The target is a DUF4325 domain-containing protein from the PVC group.

Target sequence: MNVELRLAQEFGAHLADGEAAARFRLTRIEPYVAISPRITLDFTGVRSANSSFMNALVAGLVEQHGEAALARFVFKGCNPMVRVLVEAAIDLGLQKIEGRIDA

Starting minibinder: MEFRYPRGGISPDFIDTLREAVREAKRNPFTEDEEEAFAAGLRLLRRFGLEEELEEIEEFIRQ

The two are predicted to dock like this:
């Protein structure tokens, strides 16, 4: 069963609240990671985001599930700067796994 | 299992996105969010060893 989550419907056009992103990750995404072959995060309608939100959401997924989890996630509908933030959050999560020092 | 990001996660359109951001920033100053995103993009280029592309972007900034 594939899961699709529409972030603009959940948070509106501006993804800024990192605490809300972390709760969303823990309640709406994490329960499905083990049982879903594909989880889509759809950013259609999102006009802006900041690193607080994206790190809590995306870096958290990488930290929790490791590099292998990236194969299960599809990021779609990103405008250019949102895409940069998603990719940066993935890199941050990978750095934290590599570094281990701040965990 | 397939590796996603060290080599297979970055594409030429990502670098084109960064170039367009620099070009726009010269006409309109970066917002705080754009500054942060841009800095993260440069870090990705350095991490993936895309040094020629990084040099091009840095040169665009200095112009």
């Amino acid at each position: 069963m594939n899961v699709e989550l529409r972030l603009a419907q959940e948070f509106g056009a501006h993804l800024a609240d990192g605490e809300a992103a972390a709760r969303f990750r823990l309640t709406r995404i994490e329960p499905y990671v083990a049982i879903s072959p594909r989880i889509t995060l759809d950013f259609t309608g999102v006009r802006s985001a900041n690193s607080s939100f994206m790190n809590a959401l995306v870096a958290g997924l990488v930290e929790q599930h490791g590099e292998a989890a990236l194969a299960r996630f599809v990021f779609k509908g990103c405008n250019p700067m949102v895409r940069v933030l998603v990719e940066a959050a993935i890199d941050l999560g990978l750095q934290k796994i590599e570094g281990r020092i701040d965990a | 299992m397939e590796f996603r990001y060290p080599r297979g996660g970055i594409s030429p359109d990502f670098i084109d996105t960064l170039r367009e951001a620099v070009r726009e920033a010269k006409r309109n100053p970066f917002t705080e969010d754009e500054e942060e995103a841009f800095a993260a993009g440069l870090r990705l280029l350095r991490r993936f060893g895309l040094e020629e592309e990084l040099e091009e972007i840095e040169e665009f900034i200095r112009q």

All structures and binding effects described here were predicted by computer, not measured.

The F38I variant showed far better predicted binding than the starting design and became the reference. The start had no reliable modelled position on the target, and the new Ile38, in the binder's second helix, made no lasting contact with it. The benefit may have been indirect, with the smaller, branched side chain helping the binder's helices fit together.

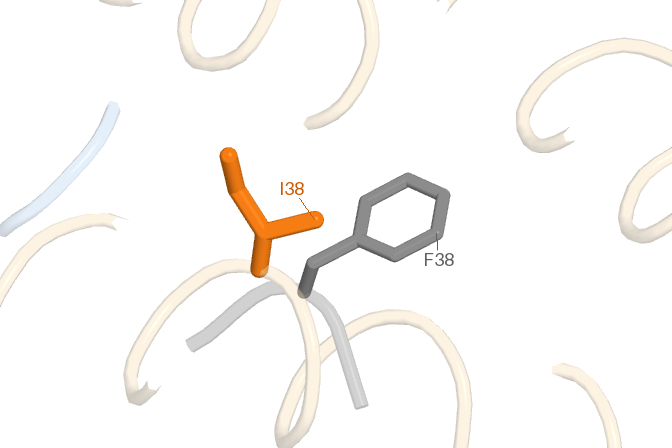
F38I, with no target residue near enough to draw; close-ups show the old side chain in gray, the new one in orange and target residues in blue. Only one of the repeated predictions is pictured each time, with dashes for its possible hydrogen bonds; the text follows the consensus of the predictions, so the two can differ.

With E20L, predicted recognition of the target continued essentially unaltered, so the swap was dropped. Glu20, in the binder's first helix, rested against the target's Pro80, and leucine did the same. That contact apparently needed no negative charge.

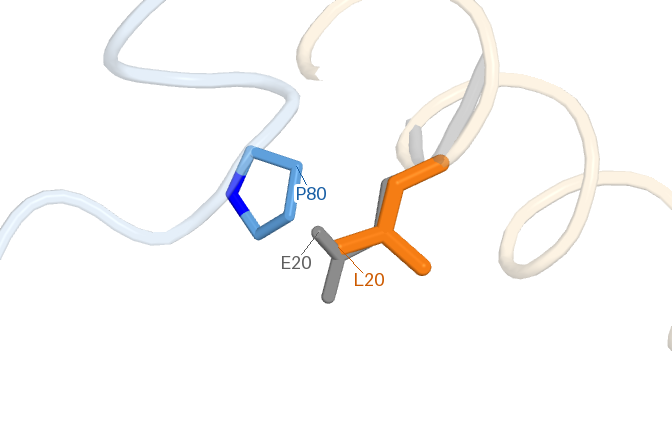
E20L beside the target's Pro80.

The T17V form was predicted to perform better than the reference and replaced it. Both side chains, in the first helix, packed against the target's Pro80 and Arg83. Valine has threonine's shape with a methyl in place of the hydroxyl, which probably suited the proline ring and the hydrocarbon stem of the arginine. The binder's Glu2 also picked up contact with the target's Lys76.

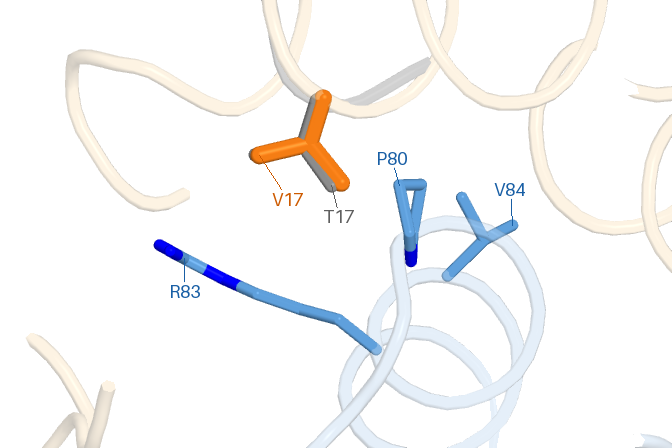
T17V with the target's Pro80, Arg83 and Val84.

The variant combining E24R and A40L showed better predicted binding, and both swaps were carried forward. In the first helix, Arg24 lay against the target's Pro80 as glutamate had. In the second, Ala40 had only grazed the target's Ala88, while the longer leucine also brushed Ser51 and Leu85. Extra nonpolar reach may have helped, but neither swap was tested alone.

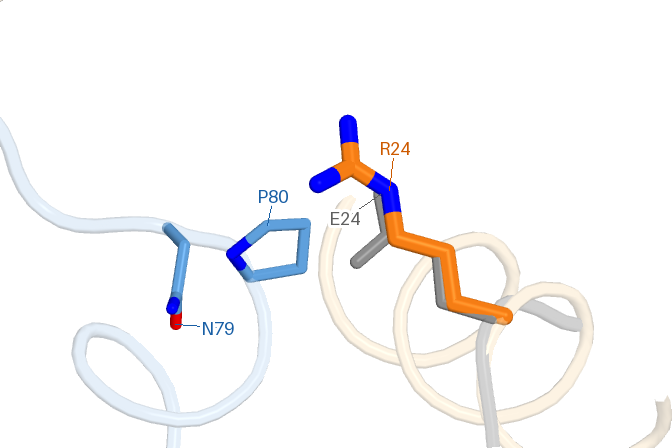
E24R near the target's Asn79 and Pro80.

When R19K was made, predicted recognition deteriorated, and Arg19 stayed. Neither residue at this first-helix position held a contact with the target, and both are positively charged, so the contacts did not explain the loss.

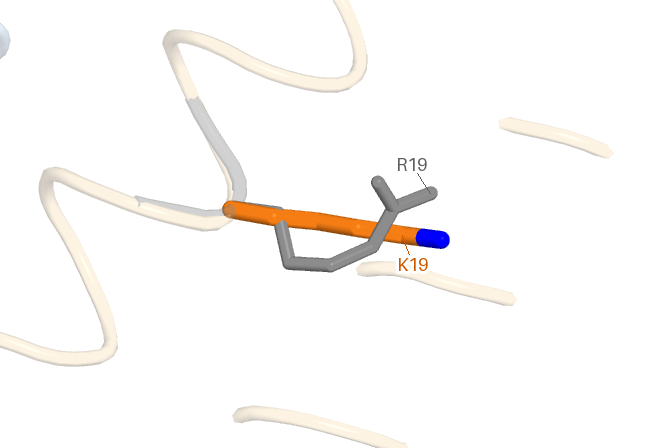
R19K, with no target residue close enough to be drawn.

The E34S form performed on a par with the reference in the predictions and was not kept. Serine, in the second helix, still touched the target's Met81 as glutamate had, and the binder's Asp33 gained contact with the target's Ala49. Neither length nor charge seemed essential at position 34.

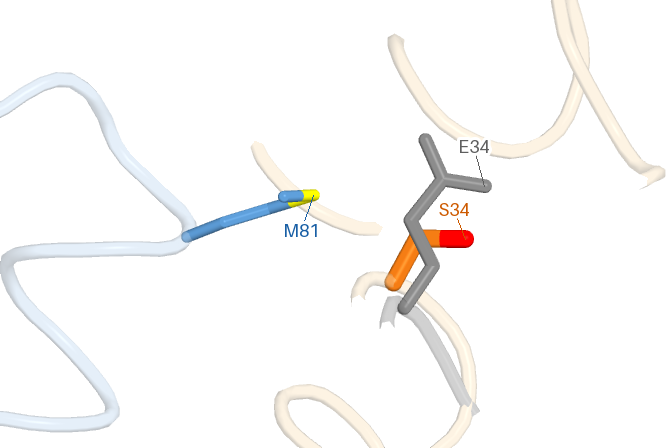
E34S next to the target's Met81.

The variant carrying D13H and L44A showed far poorer predicted binding and was discarded. In the reference, Asp13, in the loop before the first helix, formed a salt bridge with the target's Arg83, while Leu44, in the second helix, packed against the target's Glu87 and Asp91. Histidine lacks the negative charge and alanine lacks the bulk. With both changes, the binder could no longer be placed with confidence, though either might have been responsible.

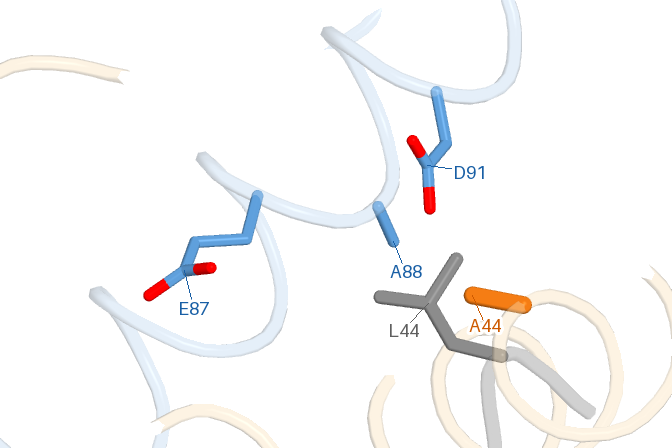
L44A with the target's Glu87, Ala88 and Asp91.

After M1L, predicted recognition was much the same, and the reference stood. The binder's first residue made a backbone-to-backbone hydrogen bond with the target's Gly77, which leucine maintained just as methionine had.

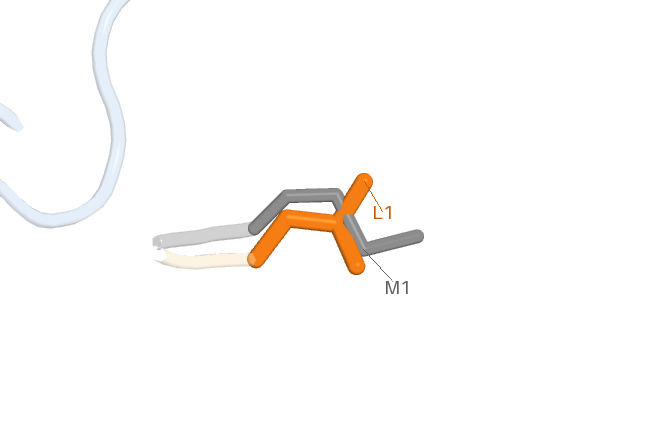
M1L, with no target residue within drawing range.

The M1N form was predicted to outperform the reference and took its place. Asparagine kept the same backbone bond to the target's Gly77, so no new contact accounted for the gain. Since leucine had made no difference, a small polar side chain may simply suit this end of the chain better than a greasy one.

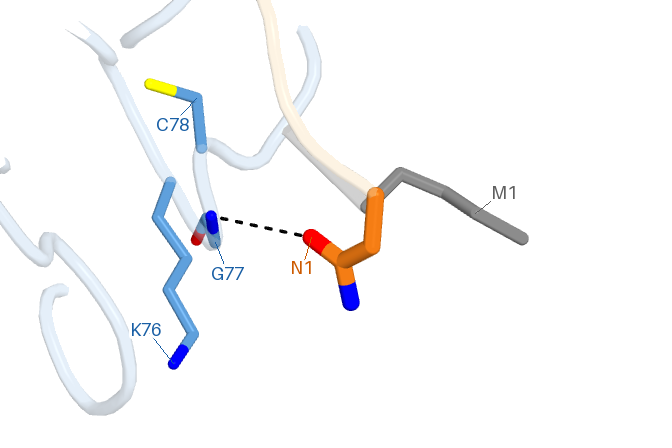
M1N alongside the target's Lys76, Gly77 and Cys78.

The variant with R43Q and F48Y, both in the second helix, showed about the same predicted binding and was set aside. Position 43 had no persistent target contact before or after. Phe48 had only skimmed the target's Asp91, whereas tyrosine packed against it and added a hydrogen bond. That bond brought the pair no net gain, perhaps because water already serves such polar groups well.

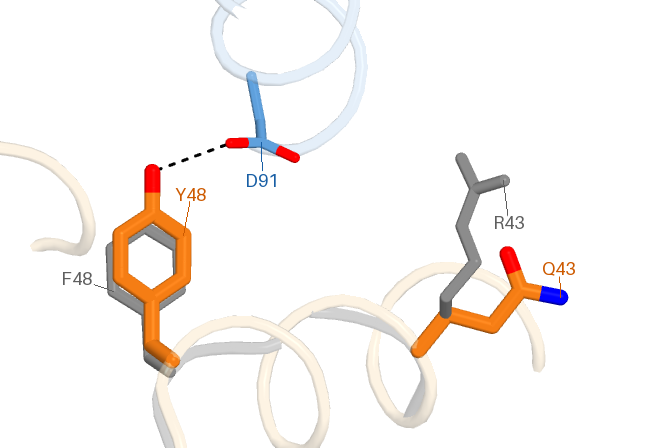
F48Y and R43Q, shown with the target's Asp91.

With R4E, predicted recognition deteriorated, so arginine was retained. Arg4, in the binder's opening loop, sat near the target's like-charged Arg38, packed against Val74 and hydrogen-bonded to the backbone of Ala71. Glutamate kept the packing and turned the repulsion into a salt bridge, but lost the bond to Ala71. That bond, which glutamate cannot donate, may have been worth more than the charge match.

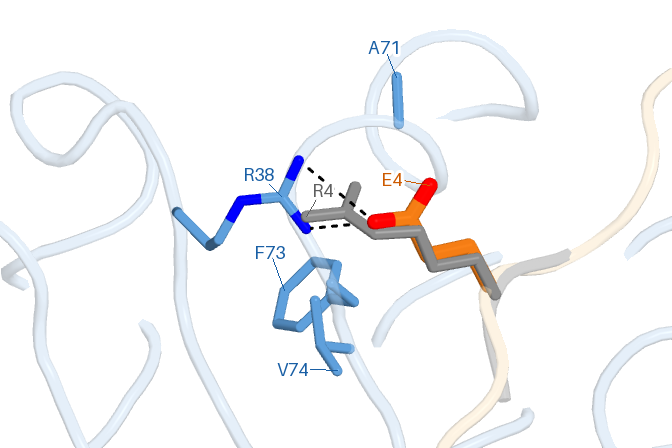
R4E among the target's Arg38, Ala71, Phe73 and Val74.

The L18F form came out level with the reference in the predictions and was not adopted. Leucine and phenylalanine both packed against the target's Val84 from the first helix, and the binder's Arg43 gained a hydrogen bond to the target's Gln95. The larger ring seemed to fit without finding anything further to grip.

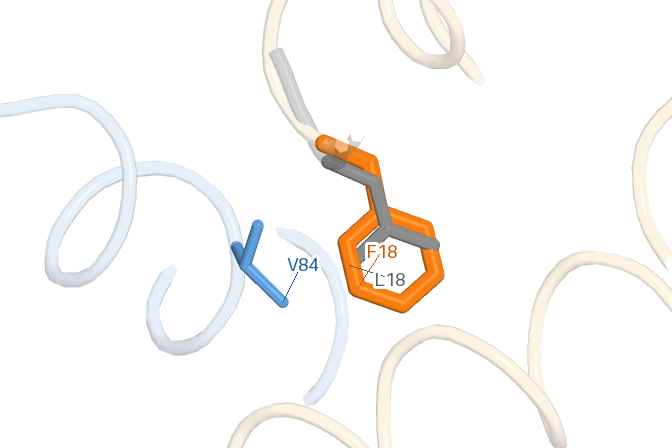
L18F against the target's Val84.

The D33F variant showed poorer predicted binding and was dropped. Asp33, in the second helix, had touched the target's Asn50, while phenylalanine instead spread over Ser48, Ala49, Met81, Val82 and Leu85. Elsewhere, the binder's Gly8 gained a backbone hydrogen bond to the target's Glu67, and Leu40 settled against the target's Leu85 and Ala88, but Ala37 lost contact with Leu85. The ring may have nudged the helix out of its preferred seat despite touching more of the target.

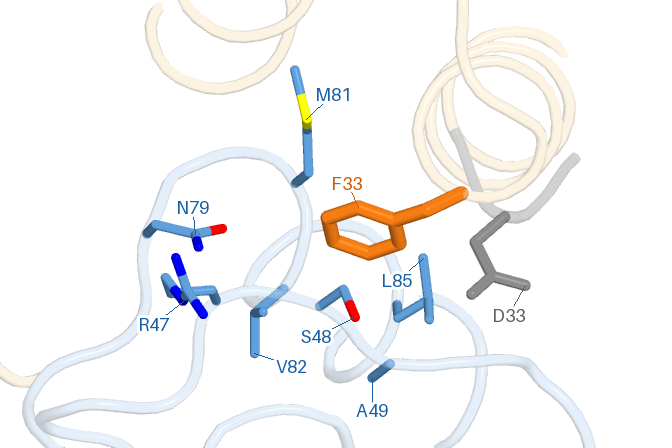
D33F with the target's Ser48, Ala49, Met81, Val82 and Leu85.

Once E36H was made, predicted recognition continued largely unaltered, and the reference was unchanged. Glu36, in the second helix, packed against the target's Ser51 and hydrogen-bonded to both its side chain and backbone. Histidine kept only the side-chain bond, while the binder's Leu40 moved more firmly onto the target's Ala88. Another polar partner for the serine appeared to be enough.

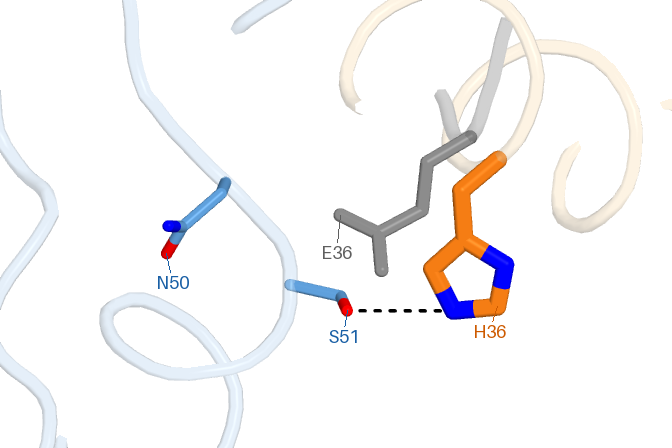
E36H near the target's Asn50 and Ser51.

The E20Y form was predicted to perform worse than the reference and was not kept. Tyrosine lay against the target's Pro80, just as glutamate and leucine had, so the contacts offered no clear cause. Given that leucine was tolerated, the bulky ring was a likelier problem than the lost charge.

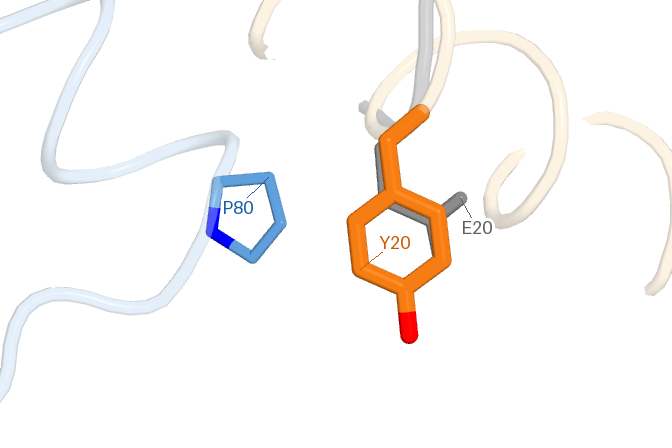
E20Y beside the target's Pro80.

The S11K variant showed poorer predicted binding, and serine stayed. From the loop before the first helix, Ser11 hydrogen-bonded to the target's Arg83 and Glu87, and also bonded to Glu87 through its own backbone. Lysine merely leaned on Glu87, despite their opposite charges. The binder's opening loop shifted too: Tyr5 lost its hold on the target's Glu67, and Phe3 traded Glu87 for Cys78, while Gly8 gained a backbone bond to Glu67. A long side chain probably could not reproduce serine's close-range bonding.

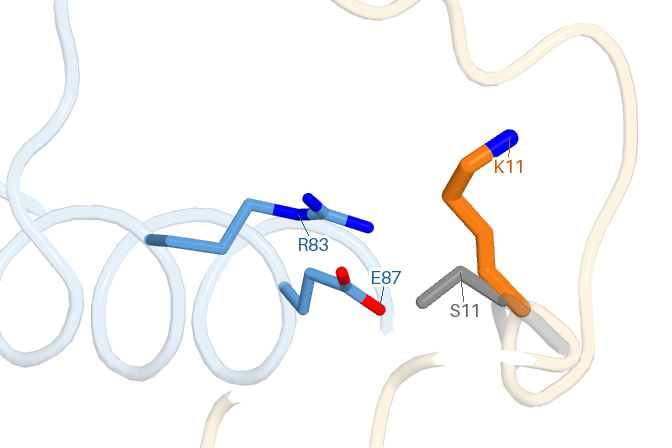
S11K with the target's Arg83 and Glu87.

When E34W and A37E were made together in the second helix, predicted recognition deteriorated sharply, and both were discarded. Trp34 still touched the target's Met81, and Glu37 met Met81 and Leu85 as alanine had. The binder's Leu40, Leu44 and Phe48 gained packing, while Glu36 lost its packing against the target's Ser51. Pressing a charge onto the nonpolar Met81 and Leu85 was plausibly costly, although tryptophan's bulk could also have contributed.

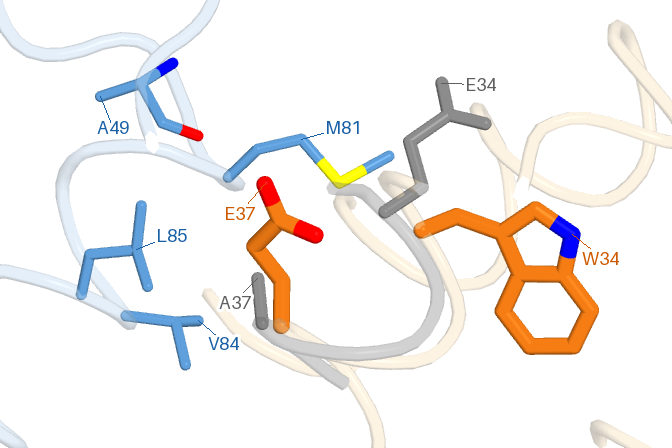
A37E and E34W with the target's Ala49, Met81, Val84 and Leu85.

The form with F14Y and A21M, both in the first helix, performed on a par with the reference in the predictions and was set aside. Tyr14 kept phenylalanine's contacts with the target's Val84 and Glu87. Met21 reached beyond the target's Pro80 to Met81 and Val84, but the binder's Glu34 lost contact with Met81, so methionine may only have replaced existing packing.

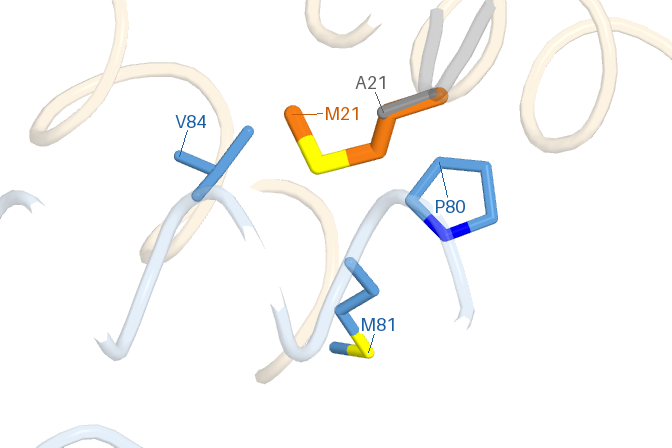
A21M with the target's Pro80, Met81 and Val84.

The variant pairing S11R with R47N showed poorer predicted binding and was dropped. Like lysine, Arg11 rested on the target's Glu87 without serine's hydrogen bonds, and the binder's Tyr5 again left Glu67, this time losing Leu70 too. In the second helix, Arg47 had packed against the target's Asp91 and Gln95 and formed a salt bridge with Asp91, whereas the shorter, neutral asparagine hardly reached either. The resemblance to S11K suggested that position 11 contributed, while the cost of R47N alone remained unknown.

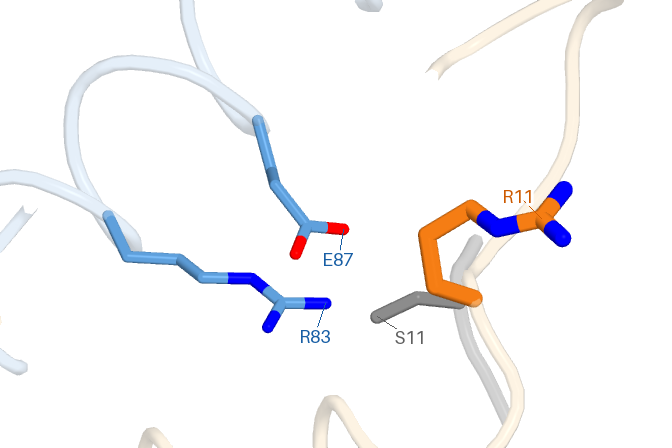
S11R with the target's Arg83 and Glu87.

The best design overall carried F38I, T17V, E24R, A40L and M1N. It had a confidently modelled interface and far better predicted binding than the start.

Final sequence: NEFRYPRGGISPDFIDVLREAVRRAKRNPFTEDEEEAIALGLRLLRRFGLEEELEEIEEFIRQ

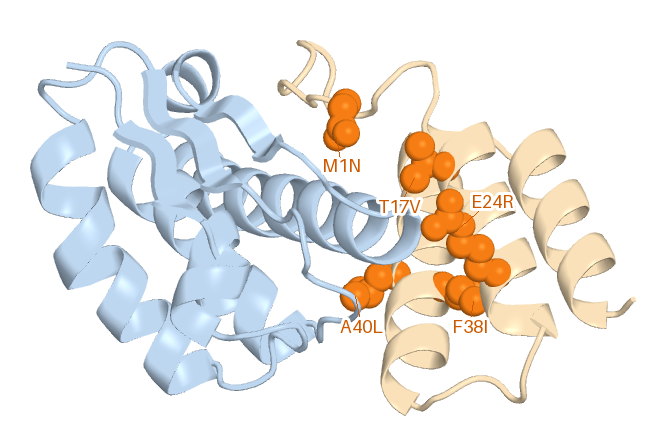
The final complex, with the target in pale blue, the binder in pale orange and side chains that differ from the start as orange spheres.

For this target, the predictions favor a binder that covers the helix running from Pro80 to Gln95 and lays a loop along the neighboring strand. In that loop, the binder's Asn1 and Phe3 made backbone bonds to the target's Gly77 and Phe75, the rings of Phe3 and Tyr5 packed against the target's Ile90 and nearby residues, and Arg4 bonded to the target's Ala71 backbone. At the target's Arg83 and Glu87, the favored partner is a small hydrogen-bonding serine at binder position 11. Asp13, Leu44 and Arg47 also look worth keeping for their salt bridges or packing, though each was changed only alongside another swap.

Over the target's Pro80, Met81, Val84 and Leu85, the predictions favor mostly nonpolar side chains: an aromatic at binder position 14, valine at 17, leucine or phenylalanine at 18 and probably alanine at 37. Position 36 can offer a polar partner to the target's Ser51, and isoleucine is strongly preferred to phenylalanine at 38, away from the interface. The predictions argue against long positive side chains at 11, glutamate at 4, lysine at 19, aromatic rings at 20 or 33, and tryptophan at 34 combined with glutamate at 37. Extra contacts offered little when they displaced ones the binder already had.